A patch of protein that mixes charged side chains, hydroxyl groups and exposed backbone is awkward to bind, because every polar group that a partner covers gives up water and needs something in return. The target here, an HTH marR-type domain-containing protein from Alphaproteobacteria, posed this problem across several helices and their connecting loops.

Target sequence: MNTMKDIEPLDLFPDPGLSGIDGLVGFHIRLASAAVYQHFTETFSDLGLTQKQVAVLWLIEDQPGIAQADIGRRLKMDRASVMAIVNRMQDRGFLTRGASAQDRRRQTLSLTDSGRDSLADARACIAAHENWLKARFSPAETAMLVELLRRVYV

Starting binder, a helical miniprotein of 73 residues: SLLEYYFFDYKKILKNAKSDYAFDQIVDIASDIANLLGLNADDFGFVKIFAMKDYEEKKKAYEKVLKKLEKAR

Computed backbone of the complex, before any changes:
């Protein structure tokens, strides 16, 4: 019992806790989530935009002239966070403010050309991130994975 | 839990925060934590903190926000 040929593979693995944890779906979901989050963060680091900032810019592009007050309802974001994001995006030159013709007390938002360009770069990063993730699966496996994960949180 | 991940990320990013991007990430996370706890995020002064120019002042302000969020847990 002193040669590598005499040793069963499991005798050399000093982590019997992982054999029990390895059967847990939740453990694997946490590991996958961490890996996805890390790649997403690395992919977006050069843009200097957070996920919520991108979401706000994207909503404004989809609905030019949207009132700032409506962004919070659409994205389920608190007013203070929306104000902070809009102020940051305005400071960076990505959007402009106006007044609603229907209610002059409501500020409306539109993207500048720089904002559209920055959003296009962010959307390309999202696509690259998704391609990185999906490259591990067939299209059928991807569809099944989404369906199965959706069952966990709905 | 998702709440545990958010508190962990908040602390991790805040520890070394030295850029507008780092503090932008922190306000996003703080907003998410407040919403998960059923708190009014408007009560935490994010707009005032956002206007600060000094990163050490921002860091101290977000440390106070973190303590308030942890207390409300």

All structures and binding effects described here came from computation, not from measurement. In each round, a variant of the best design so far, the incumbent, was ranked against it, and substitutions were carried forward only if the variant came out ahead.

## Round 1: F50->W

F50, on the binder's third helix, rested against target N87 and R88. Modeling suggested that, upon F50->W, the binder retained its affinity for the target. The larger ring kept both neighbors and reached target D91, but the extra surface apparently added little. The starting design remained the incumbent.

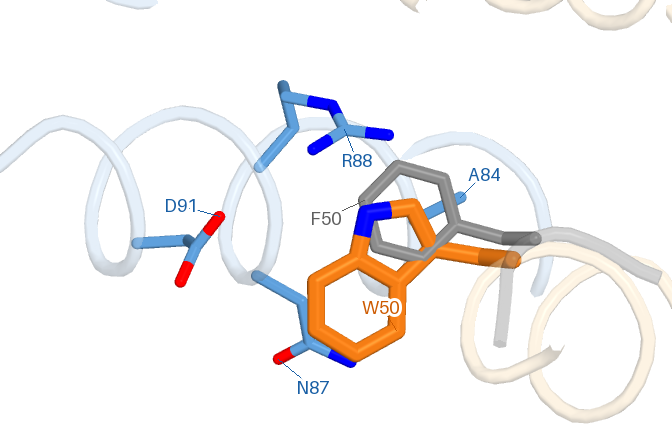
F50->W near target A84, N87, R88 and D91, with the old side chain in gray, the new one in orange and target residues in blue. Throughout, dashed lines are the polar contacts of just the one model drawn; a bond that most other predictions lack is treated as absent in the text.

## Round 2: V27->L, D28->T and D42->Y

On the binder's second helix, V27 grazed target S81, while D28 hydrogen-bonded to target T50 and lay against K52. In the following loop, D42 formed a salt bridge with target R79 and bonded to the backbone of R79 and A80.

Together, the substitutions were predicted to weaken affinity severely, and they were dropped. No reliable bound arrangement emerged. Removing two bonded carboxylates was a plausible cause, though no single change could be blamed.

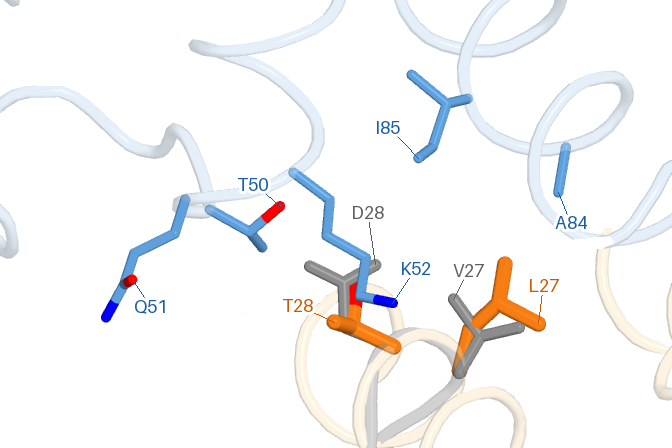
D28->T and V27->L, overlaid on the earlier pose, near target T50, K52, A84 and I85.

## Round 3: Y5->R, S31->N and D42->P

Y5, on the binder's first helix, touched target R30, and S31, on the second, hydrogen-bonded to target D78 and S81. Binder D42 held target R79 and A80.

With these substitutions applied, binding was expected to fall steeply, so the incumbent stood. The variant could not be placed with confidence. Proline would remove the salt bridge and constrain the loop, but its effect was not separated from the other two.

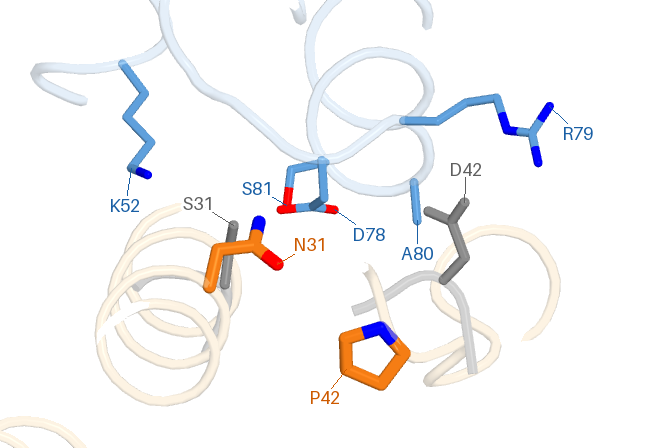
D42->P and S31->N, overlaid on the earlier pose, near target D78, R79, A80 and S81.

## Round 4: D9->K

D9, on the binder's first helix, lay against target Y37. Per the model, binding after D9->K moved neither up nor down to any clear degree, and D9 stayed. The lysine found no lasting partner on the target. Tolerance of both a reversed charge and a lost contact suggested a peripheral position.

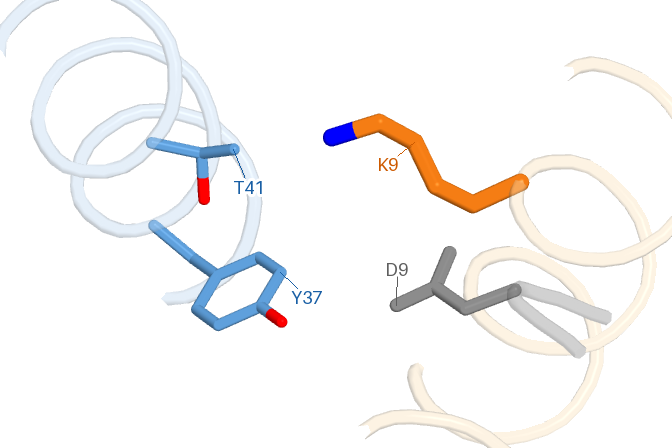
D9->K beside target Y37 and T41.

## Round 5: S31->D

Binder S31, whose hydrogen bonds went to target D78 and S81, was now changed alone. The computed verdict on S31->D was that it stabilized binding, and the variant became the incumbent.

The aspartate formed a salt bridge with target K52, bonded to S81 and the D78 backbone, and nestled against M77. Further hydrogen bonds appeared from binder D28 to the target K52 backbone, from binder N35 to the target K76 backbone, and from the binder A41 backbone to target D78. A short carboxylate probably suited this spot because it added a charge pair while still accepting hydrogen bonds.

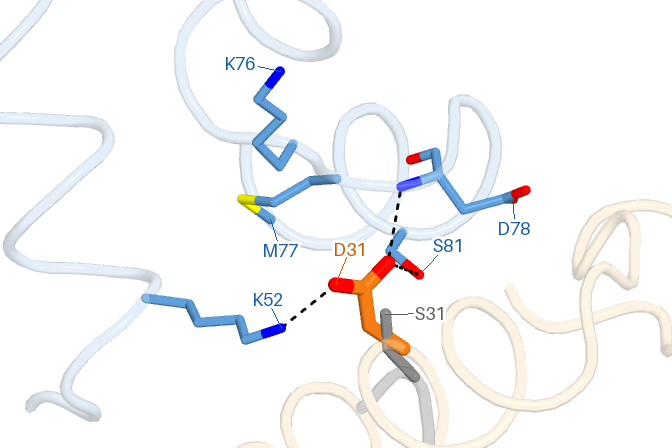
S31->D among target K52, K76, M77, D78 and S81.

## Round 6: D28->W

Binder D28 now sat against target T50 and K52, bonding to the former and to the backbone of the latter. By the model's reckoning, the D28->W variant was a far weaker binder than the incumbent, and it was discarded. It had no dependable pose. A bulky indole cannot accept hydrogen bonds as a carboxylate does, and it may also have crowded the site.

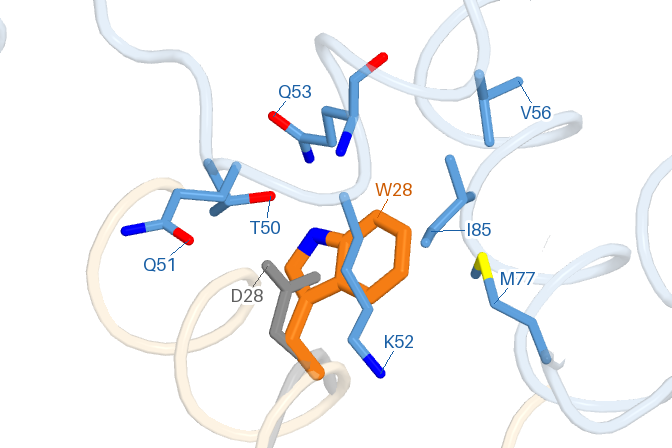
D28->W, overlaid on the earlier pose, near target T50, K52, Q53 and I85.

## Round 7: Q25->N

Q25, on the binder's second helix, only brushed target T50. Modeling suggested that, upon Q25->N, the binder lost much of its affinity, so glutamine stayed. No convincing complex was obtained. The faint original contact did not explain why removing one methylene cost so much.

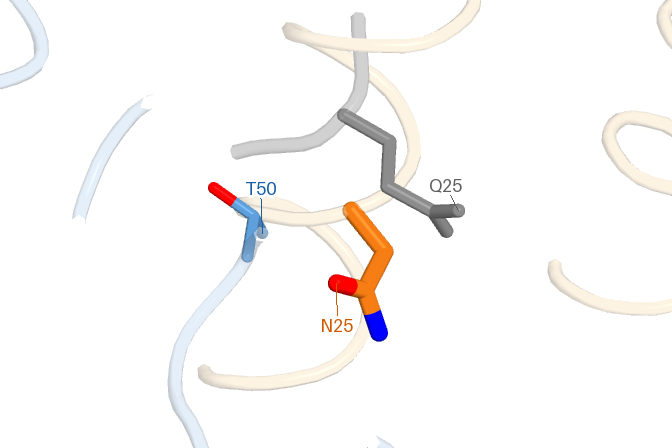
Q25->N beside target T50.

## Round 8: D20->E, Q25->K and N40->D

D20, on the binder's second helix, formed a salt bridge with target R88. Binder Q25 skimmed target T50, and the binder's loop residue N40 skimmed target D78. The combination left predicted affinity about as it was and was not adopted.

E20 still touched target R88 but lost the salt bridge, K25 settled against target T50, and D40 brought a like charge near target D78. These effects may have been small or may have canceled. In this company, at least, position 25 did not require glutamine.

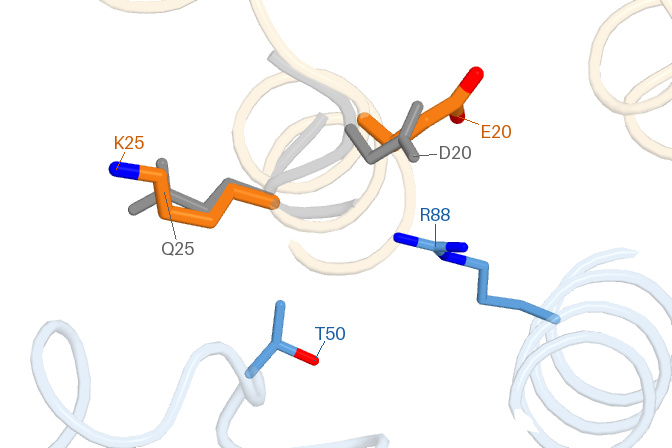
D20->E and Q25->K with target T50 and R88.

## Round 9: D28->N

This substitution put a neutral amide of similar size in place of the binder carboxylate that bonded to target T50 and the K52 backbone. With D28->N applied, binding was expected to drop sharply, and the incumbent held.

The binder no longer docked convincingly. Since bulk had hardly changed, the likelier need was for the negative charge, or for two oxygens able to accept hydrogen bonds. Tryptophan had lacked both as well.

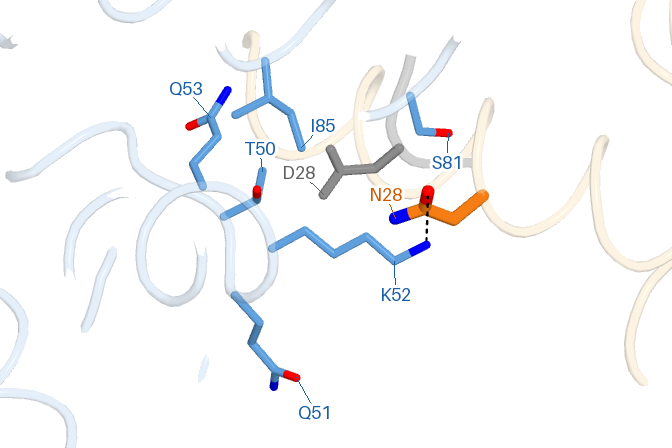
D28->N among target T50, Q51, K52 and Q53.

## Round 10: Y21->F, D24->I and A41->Q

On the binder's second helix, Y21 covered the target loop of G48, L49 and T50, while D24 hydrogen-bonded to target Q53 and paired with R88. Binder A41, in the loop, touched target D78 and bonded to it through the backbone.

Per the model, binding moved far downward, and none of the three was kept. The pose was uncertain. Isoleucine could make neither of the polar interactions of D24, which made it a natural suspect, but the other changes may have contributed.

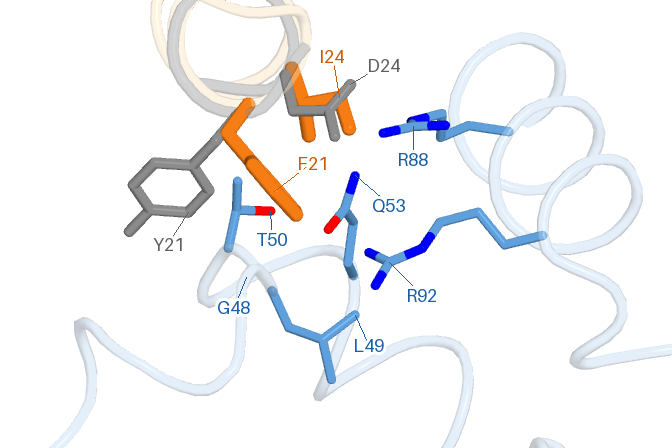
Y21->F and D24->I, overlaid on the earlier pose, near target G48, L49, T50, Q53 and R88.

## Round 11: D28->E, D31->E and V47->S

Binder D28 engaged target T50 and K52, and binder D31 linked target K52, M77, D78 and S81. V47, on the binder's third helix, leaned on target M83. The computed verdict on this set was that it destabilized binding, and it was set aside.

E28 preserved the aspartate's contacts. E31 kept its bonds to target K52 and S81 but lost M77 and the D78 backbone, while S47 scarcely reached target A80. The binder shifted, adding first-helix contacts with target A34 and Y37 and losing the bond from N35 to target K76. The longer acids may have displaced the second helix, although a role for the serine could not be excluded.

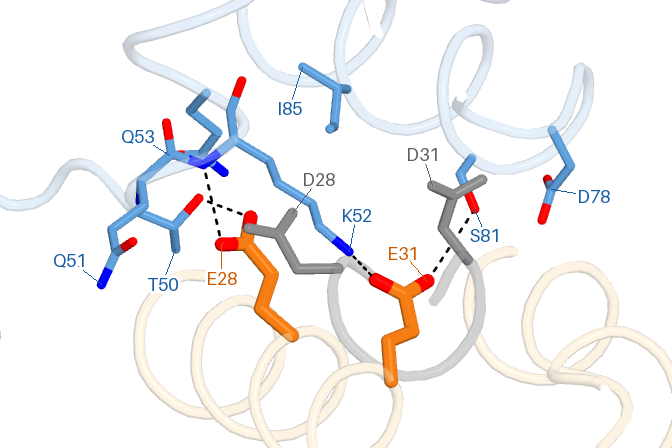
D28->E and D31->E near target T50, K52, D78 and S81.

## Round 12: D20->E

Binder D20, the salt-bridge partner of target R88, was this time lengthened alone. By the model's reckoning, the D20->E variant was about as good a binder as the incumbent, which kept its place. Glutamate again touched R88 without the bridge. That charge pair seemed dispensable, perhaps because binder D24 also paired with the same arginine.

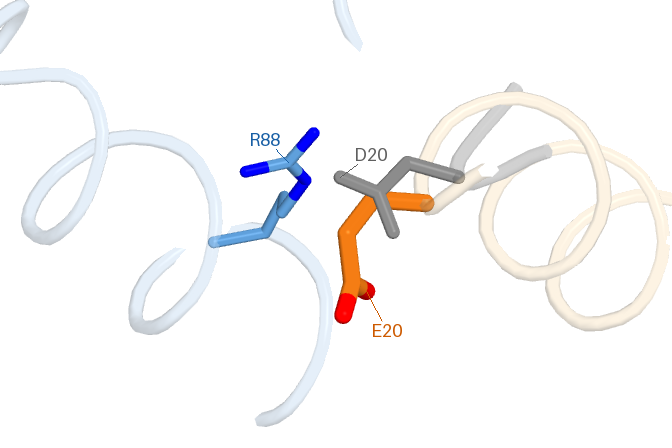
D20->E beside target R88.

## Round 13: A34->V

A34, on the binder's second helix, had no consistent contact with the target. Modeling suggested that, upon A34->V, the binder gained affinity, and V34 joined D31 in the incumbent.

The valine reached target D78, and binder D31 now packed against its salt-bridge partner, target K52. The two added methyl groups probably filled a gap beside the polar network without disturbing it.

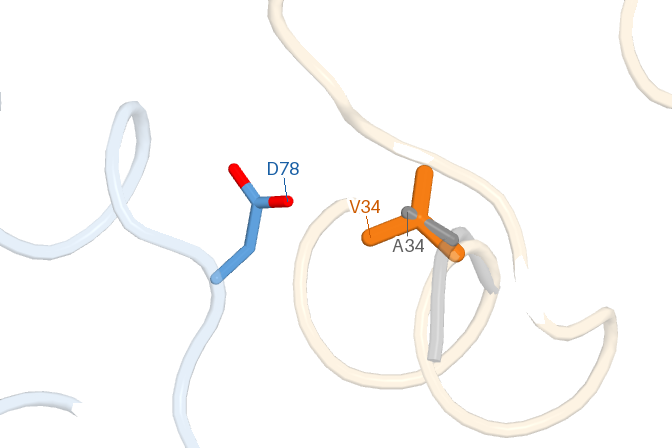
A34->V beside target D78.

## Round 14: Y5->M, L39->I and V47->N

In the incumbent, Y5 made glancing contact with target Y37, as did loop residue L39 with target D78. Binder V47 rested on target A80 and M83. The combination was predicted to improve affinity, and all three substitutions were carried forward.

M5 had no persistent target contact, and I39 remained marginal. N47 formed a hydrogen bond with target N87, and neighboring binder F46 gained contact with target S81 and A84, although binder V27 left target I85. A better seating of the third helix was one possible reason, but no substitution could be credited alone.

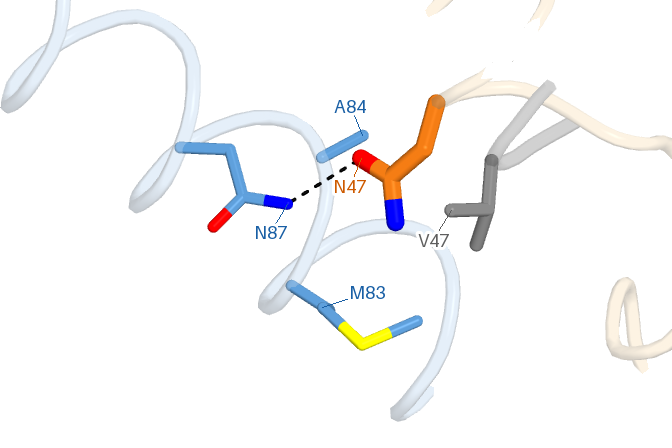
V47->N near target M83, A84 and N87, with the old binder overlaid on the new pose.

## Round 15: D31->W

Binder D31 still paired with target K52, touched M77, and bonded to S81 and the D78 backbone. With D31->W applied, binding was expected to go down a long way, so the aspartate was retained.

Tryptophan lay against target D78, A80 and S81 but made none of those polar bonds. Binder V34 lost its packing, and N35 and A41 lost their hydrogen bonds to the target. A broad ring apparently could not replace a well-matched charge, and it may have held its neighbors away.

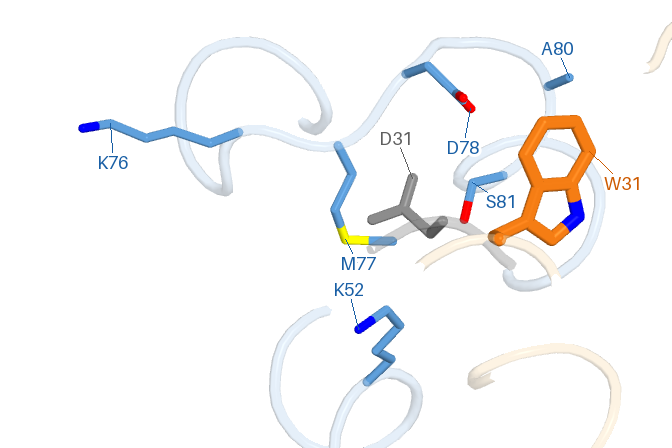
D31->W among target K52, M77, D78, A80 and S81.

## Round 16: N47->T

Binder N47 hydrogen-bonded to target N87. Per the model, binding after N47->T stayed roughly level, and asparagine remained. Threonine lost that bond and only lightly touched target A80 and M83. Binder F46 gave up target S81 and A84, while binder V27 regained target I85 and F50 reached target A80. Either the hydrogen bond was worth little or the altered packing compensated, a caution against crediting it for round 14.

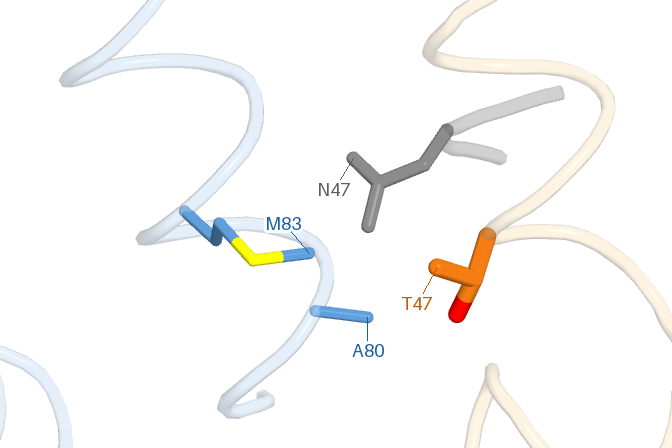
N47->T near target A80 and M83, with the old binder overlaid on the new pose.

## Round 17: D28->K

This substitution reversed the charge of binder D28, still bonded to target T50 and the K52 backbone. The computed verdict was that it strongly destabilized binding, and the incumbent was unchanged. No trustworthy pose was found. Like tryptophan and asparagine, lysine lacked the carboxylate that this site seemed to need, and it may also have repelled target K52.

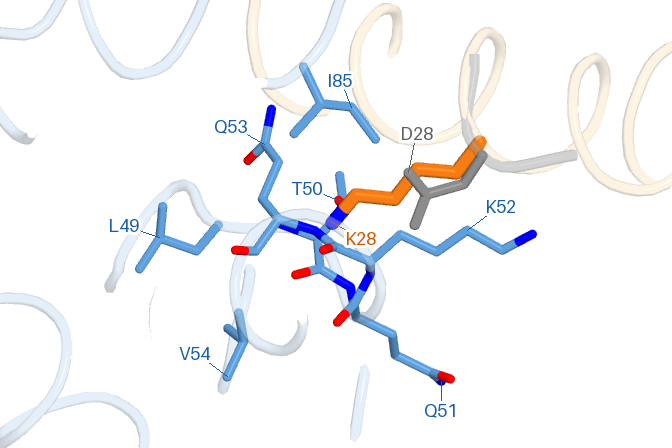
D28->K, overlaid on the earlier pose, near target T50, Q51, K52 and Q53.

## Round 18: Y21->P, D24->L and D28->A

Binder Y21 by now covered target F44 and S45 as well as the G48 to T50 loop. Binder D24 held target Q53 and R88, and D28 held target T50 and K52.

By the model's reckoning, this variant was a much weaker binder than the incumbent, and it was rejected. Its position on the target was unresolved. Losing the carboxylate at 28 might have sufficed, given the single substitutions there, but a second acid and an aromatic ring also went, and proline can disrupt a helix.

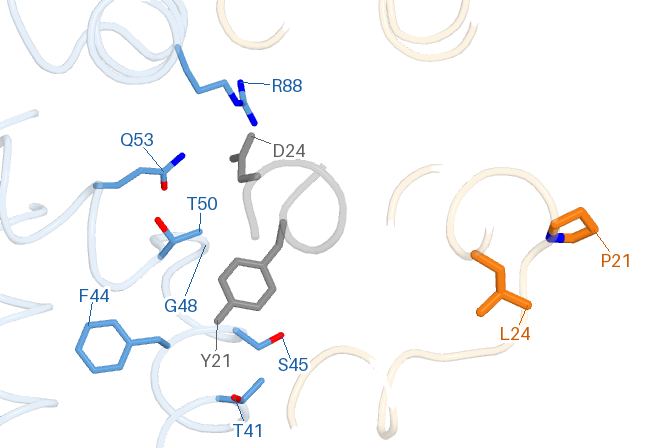
Y21->P and D24->L, overlaid on the earlier pose, near target F44, S45, T50, Q53 and R88.

## The best design and what the target wanted

The best design overall was the round 14 variant, carrying Y5->M, S31->D, A34->V, L39->I and V47->N. It ranked far above the start in predicted binding, and its interface was modeled with confidence.

Final sequence: SLLEMYFFDYKKILKNAKSDYAFDQIVDIADDIVNLLGINADDFGFNKIFAMKDYEEKKKAYEKVLKKLEKAR

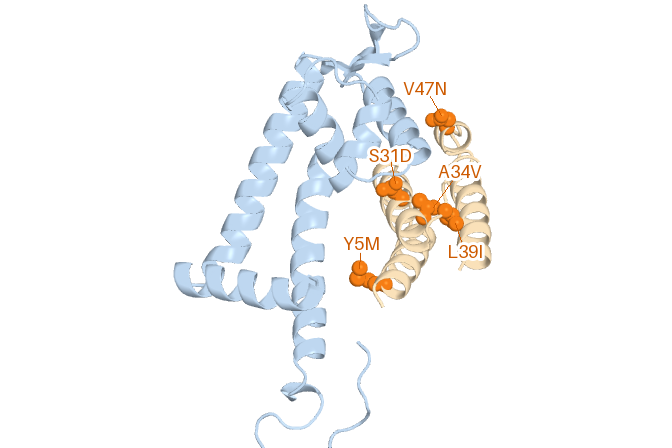
The final complex, with the target in pale blue, the binder in pale orange and side chains that differ from the start as orange spheres.

Above all, the predictions favored a row of short acidic side chains on the binder's second helix. The evidence was clearest for D28, facing target T50 and the K52 backbone, and D31, linking target K52, S81 and the D78 backbone. Binder D24 engaged target Q53 and R88, and Y21 offered an aromatic face to the target loop around G48, though both were changed only in combinations. Binder D32, never varied, also paired with target K52.

Around that core, the predictions favored a small branched hydrophobe, valine, at binder position 34. The best design also kept D42 against target R79, and the rings of F46 and F50 on the target helix running from A80 to D91. Binder positions 9, 20, 47 and 50 each tolerated an alternative.

The predictions argued against neutral or positive residues at binder position 28, a bulky aromatic at 31 and asparagine at 25. They also disfavored the combinations that removed the acid at 24 or 42, or that lengthened both central aspartates.